User: What chemical problem does this site on RNA polymerase subunit sigma-70 from Eubacteriales pose for a 70-residue minibinder?

Target: MEEKEILRILGIDREAGCAAVIEQYQHMLWGICARRLDDPEDIRECVLAALGDFCLRWERFDPESGSLKSYLAAIADRKALDKFRQNCRWERACQAAAQLFKERSIRVRSTDFVRALEMLDPEDARILRMRYWKGMRYTEIARSLQLPYETVKKRGQRGLQKLRRCLENSGQGTEP

Starting binder: MTEKEKLIKKKKDELEDHIDVINIFKELVIKEAKKNGNGKADEEEVDRMFERSEKSAARLAKRLFKLYSS

Expert: The largely helical site mixes aromatic and aliphatic side chains with arginines, so a binder must cover greasy patches while accommodating positive charge. This one uses two helices. All structures and binding effects here are computed, not measured. Below, residues numbered up to 70 are the binder's, and higher numbers are the target's.

Each step mutates the parent, the best design so far.

User: What do E14Y, E16G, F50R and A58V do?

Expert: They bring a large predicted loss, with no reliable pose. In the parent, E14 has no steady partner, E16 forms a salt bridge with target R104, F50 touches W133, and A58 sits against W90 and C94. Lost charge pairing, lost aromatic packing or crowding could each contribute.

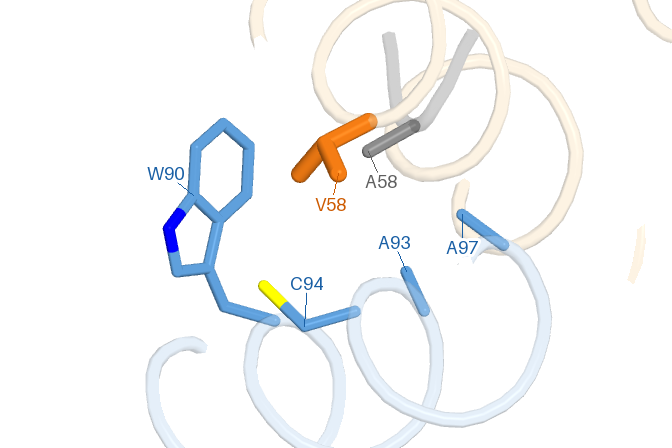
A58V beside target W90, A93, C94 and A97, with the old side chain gray, the new one orange and target residues blue. The close-ups each come from a single predicted structure, whose polar contacts are dashed; a bond that most other predictions lack is treated as absent in the text.

User: And D20F, L28K, F50L and A58D?

Expert: This set is computed to be highly unfavorable, leaving the pose uncertain. It removes D20's salt bridge to R104, shrinks F50, and puts charges where L28 meets F113 and V114 and where A58 meets W90. Burying those charges is plausibly costly.

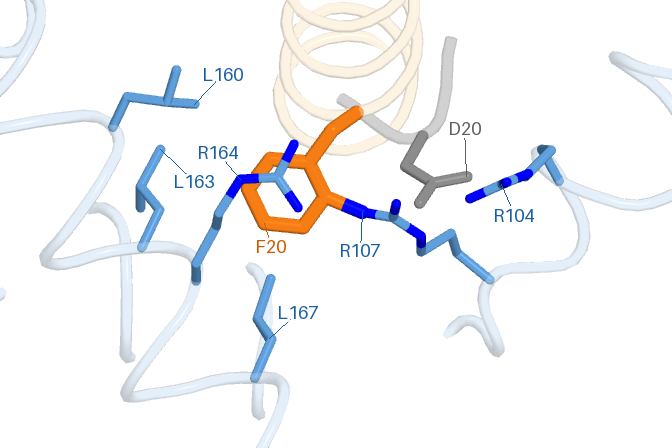
D20F near target R104, R164 and L167.

User: What about N23A with E54K?

Expert: The pair badly underperforms in silico, and no dependable pose emerges. Both original residues touch target F101, and N23 hydrogen-bonds to its backbone, which alanine's side chain cannot do. This step cannot separate their effects.

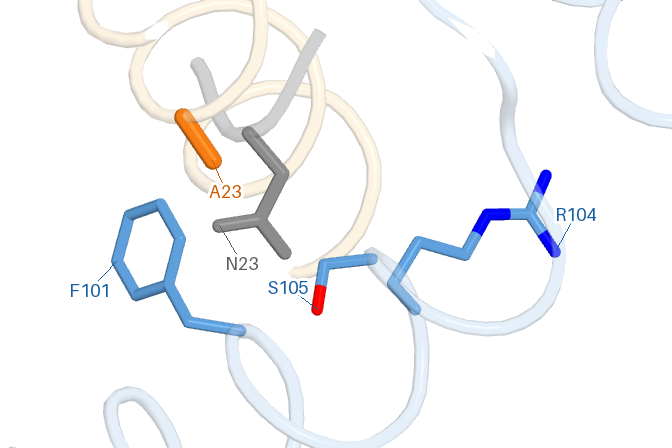
N23A with target F101, R104 and S105.

User: How does F25M fare?

Expert: It is predicted to weaken binding sharply, with no credible placement. F25, on the first helix, nestles among target F113, L117, R129, Y132 and W133. Flexible methionine probably cannot replace a broad, rigid ring there.

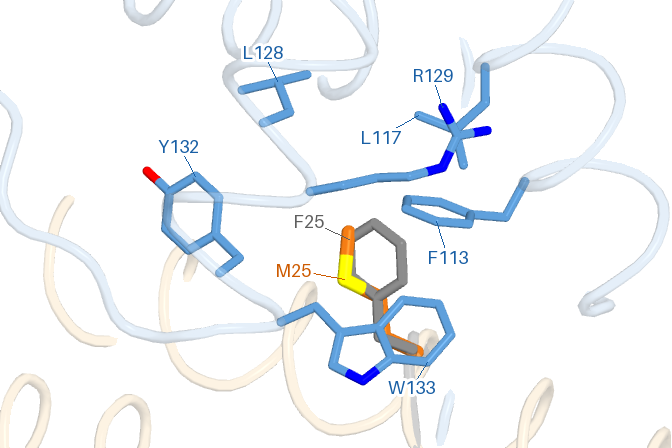
F25M among target F113, L117, Y132 and W133.

User: D20E and R52L?

Expert: The predicted loss is large and the pose unresolved. Glutamate keeps D20's charge but changes its reach toward R104. On the second helix, leucine cannot reproduce R52's salt bridge to E140 or a side-chain hydrogen bond to the G135 backbone.

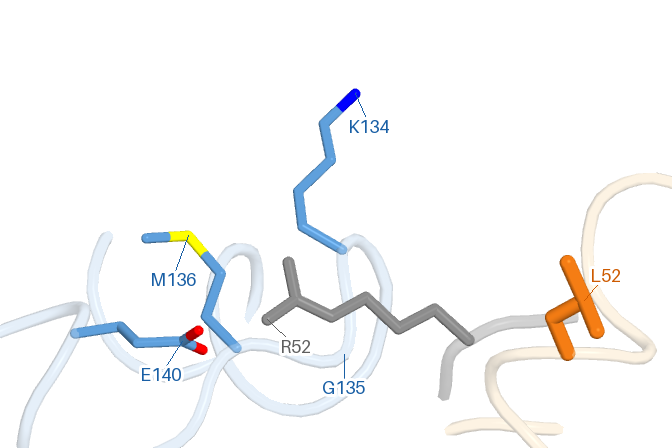
R52L, laid onto the earlier design's pose, near target G135 and E140.

User: What happens with H18R and K31N?

Expert: They outperform the starting design in silico and are carried forward. R18 keeps histidine's contact with Y132, though near the like-charged R131, while N31 loses lysine's hydrogen bond to S110. Elsewhere, D20 gains packing against R104 and L28 loses it against S110. These contacts do not readily explain the gain.

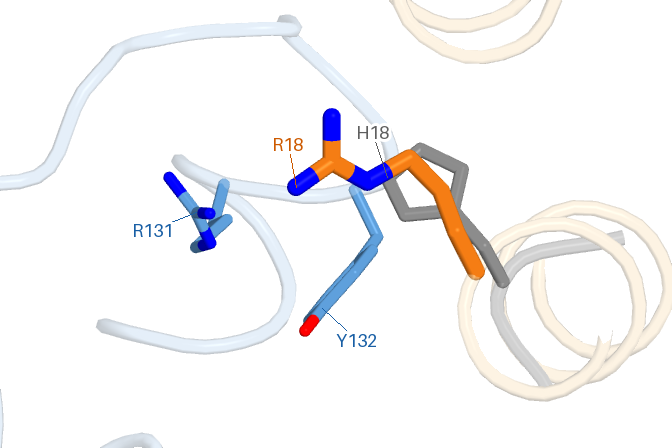
H18R beside target R131 and Y132.

User: And K62Y?

Expert: It is predicted to strengthen binding and joins the parent. Lysine only grazes W90 and A93, whereas tyrosine lies against R89 and W90. A ring likely suits these flat side chains, and the mutation also removes a positive charge near an arginine.

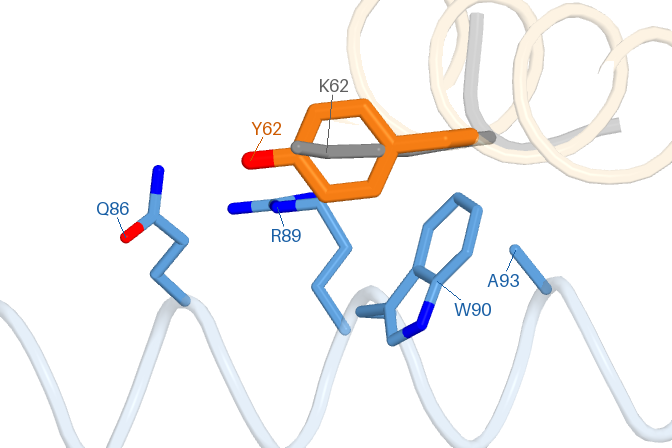
K62Y with target Q86, R89, W90 and A93.

User: What do N23L and E27D do?

Expert: Together they are computed to be unfavorable. L23 touches F101, R104 and I106 but gives up asparagine's hydrogen bond to the F101 backbone. Position 27, previously barely engaged, now touches I106 and hydrogen-bonds to S110. On the other helix, S53 loses its bond to the W133 backbone and F65 leaves A96, so the new contacts may cost fit elsewhere.

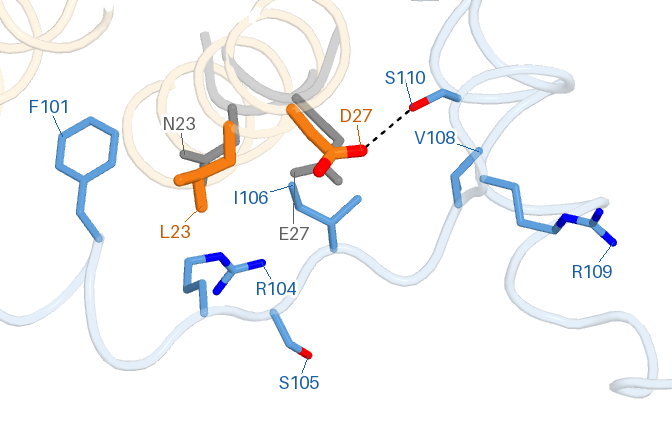
N23L and E27D near target F101, R104, I106 and S110.

User: How about R18F, R52M, A58I and Y62D?

Expert: They give a steep predicted loss and no trustworthy pose. R18's contact with Y132 is altered, R52's pairing with E140 is abolished, A58 grows against W90 and C94, and Y62's ring disappears. No single cause can be assigned.

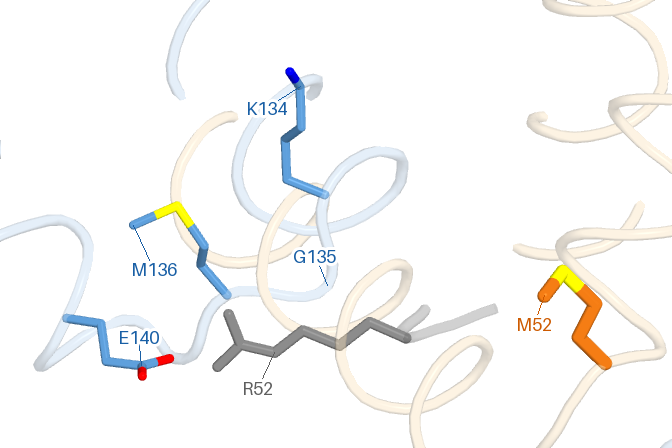
R52M, laid onto the earlier design's pose, near target G135 and E140.

User: I19F with E27R?

Expert: This variant underperforms severely in silico, its placement uncertain. I19 fits against L100, F101 and R104, where phenylalanine may be too bulky. E27 only brushes V108 and R109, but arginine there could repel R109.

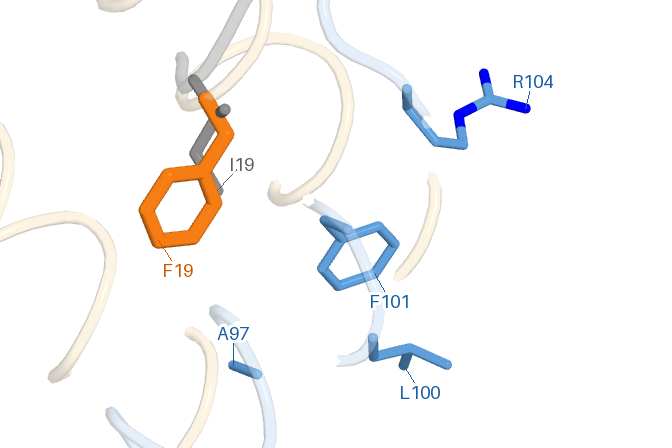
I19F with target A97, L100, F101 and R104.

User: What of R18K, A57E, R59F and Y62F?

Expert: Binding is predicted to weaken greatly, with no reliable pose. A57E pushes a charge toward F101, a plausible liability. However, the other mutations also alter contacts: R18's with Y132, R59's with W90, and Y62's with R89 and W90.

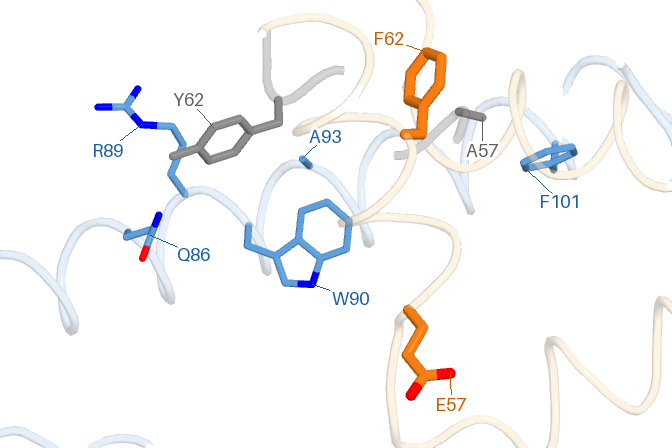
Y62F and A57E, laid onto the earlier design's pose, near target R89, W90 and F101.

User: And I24L, E27Q, N31D and E54K?

Expert: The combination yields a predicted gain and becomes the parent. L24 retains packing on V108 and F113, Q27 reaches I106, D31 restores a hydrogen bond to S110, and K54 still touches F101. Elsewhere, E16 pairs with R104, N23 meets I106, and Y62 hydrogen-bonds to R89. The credit belongs to the set, though E54K is evidently acceptable in this context despite the earlier loss alongside N23A.

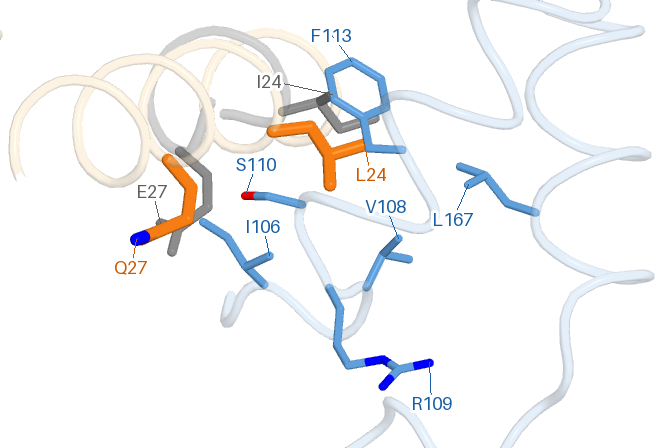
I24L and E27Q near target I106, V108, S110 and F113.

User: What does I19V do?

Expert: Predicted binding is essentially unchanged, so the parent keeps isoleucine. Valine reaches the same L100, F101 and R104, suggesting that the extra carbon is dispensable.

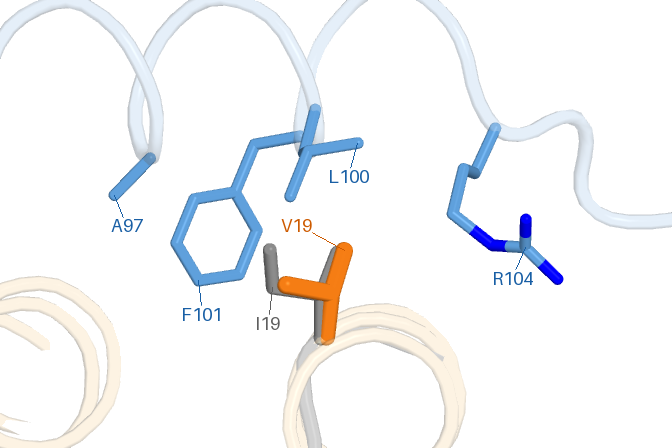
I19V beside target L100, F101 and R104.

User: And F50K?

Expert: It is computed to be strongly unfavorable, and the pose becomes doubtful. F50 rests against target W133, and charged lysine is probably a poor substitute for that ring. This fits the earlier losses involving arginine and leucine here, although those came with other mutations.

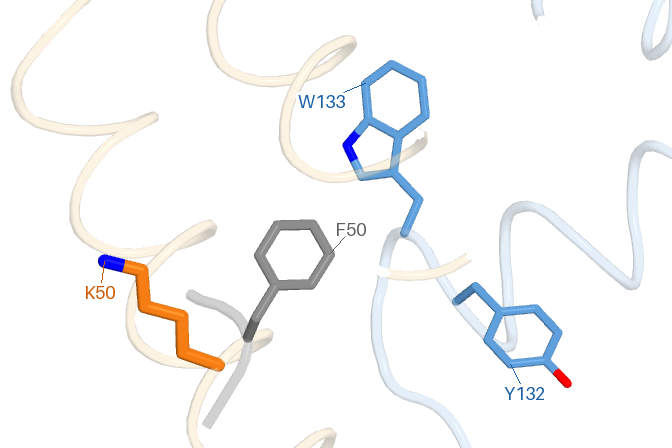
F50K near target Y132 and W133.

User: How does N23F fare?

Expert: It underperforms the parent in silico. Phenylalanine keeps the I106 contact but forfeits hydrogen bonds to the F101 and R104 backbones. K54, A58 and F65 also lose contact with F101, C94 and A96, respectively, suggesting that the ring disturbs the wider fit.

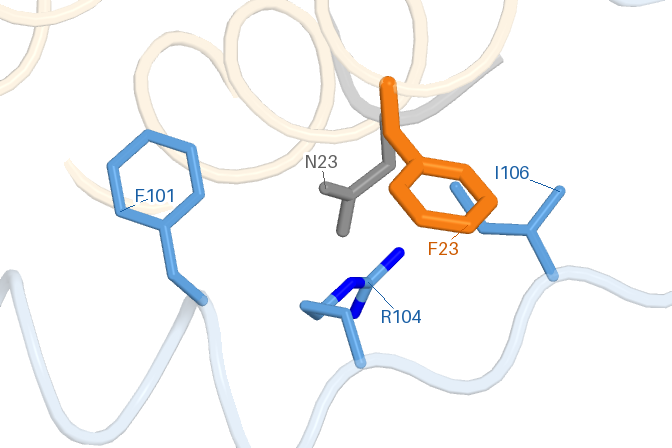
N23F with target F101, R104 and I106.

User: What about D13K and S53N?

Expert: The pair is computed to be about neutral and is not kept. Position 13 has no steady target partner either way. N53 retains serine's hydrogen bond to the Y132 backbone but drops the one to W133, at no evident net cost.

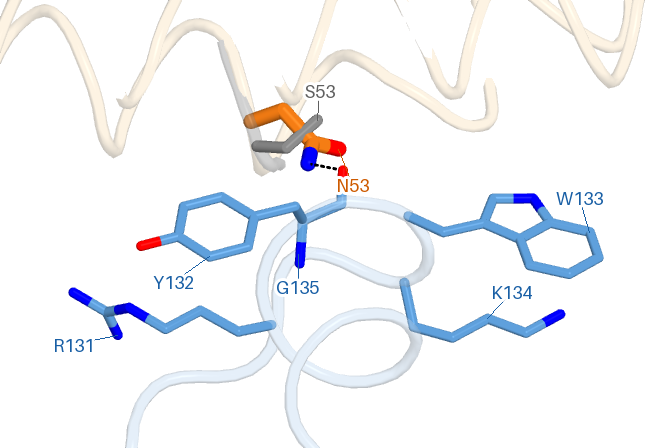
S53N near target Y132, W133 and G135.

User: And E16I, I19V, V21M and N23V?

Expert: There is no appreciable predicted change, so the parent stands. I16 loses the R104 salt bridge, V19 keeps its partners, and V23 touches F101 without asparagine's hydrogen bonds. M21 extends beyond Y132 to F113, L160 and L163, which may compensate. Those polar bonds at 16 and 23 are therefore not indispensable in this combination.

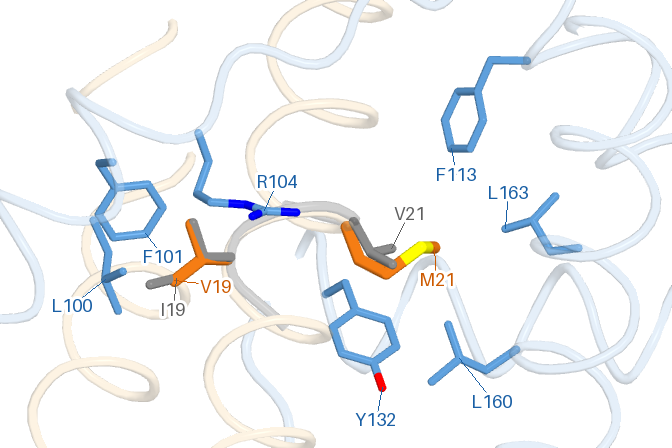
I19V and V21M near target L100, F101, F113, Y132, L160 and L163.

User: Which design comes out best, and what does this target want?

Expert: The best carries H18R, I24L, E27Q, K31D, E54K and K62Y. It far outperforms the start in silico, with a confidently modelled interface.

Final binder: MTEKEKLIKKKKDELEDRIDVINLFKQLVIDEAKKNGNGKADEEEVDRMFERSKKSAARLAYRLFKLYSS

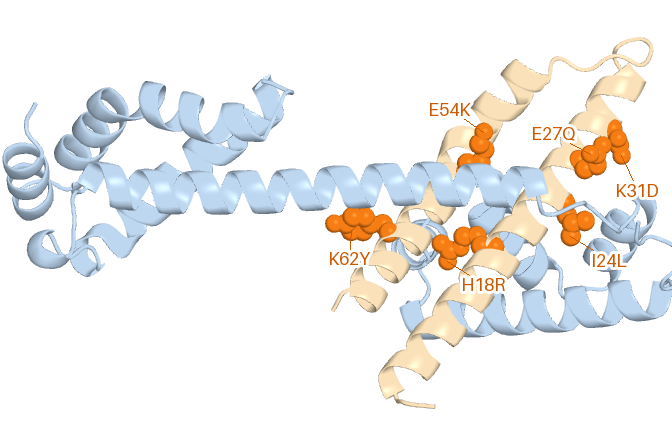
The whole final complex, with the target pale blue, the binder pale orange and side chains that differ from the start as orange spheres.

Expert: The predictions favor aromatic rings at binder positions 25, 50 and 62: phenylalanine among target F113, Y132 and W133, another against W133, and tyrosine against R89 and W90. Single mutations support each. Isoleucine or valine suits position 19, and asparagine beats phenylalanine at 23.

With less direct support, they favor aliphatic residues at 24 and 28 against F113, and alanines at 57 and 58 against F101 and W90. The best model also pairs binder E16 and D20 with R104, D17 with R164, and R52 with E140, while D31 hydrogen-bonds to S110.

The clearest things to avoid are methionine at 25, lysine at 50 and phenylalanine at 23. Bulk at 19 or 58, charge at 28, 57 or 58, and removal of R52 also look risky, though they appear only in combined mutations.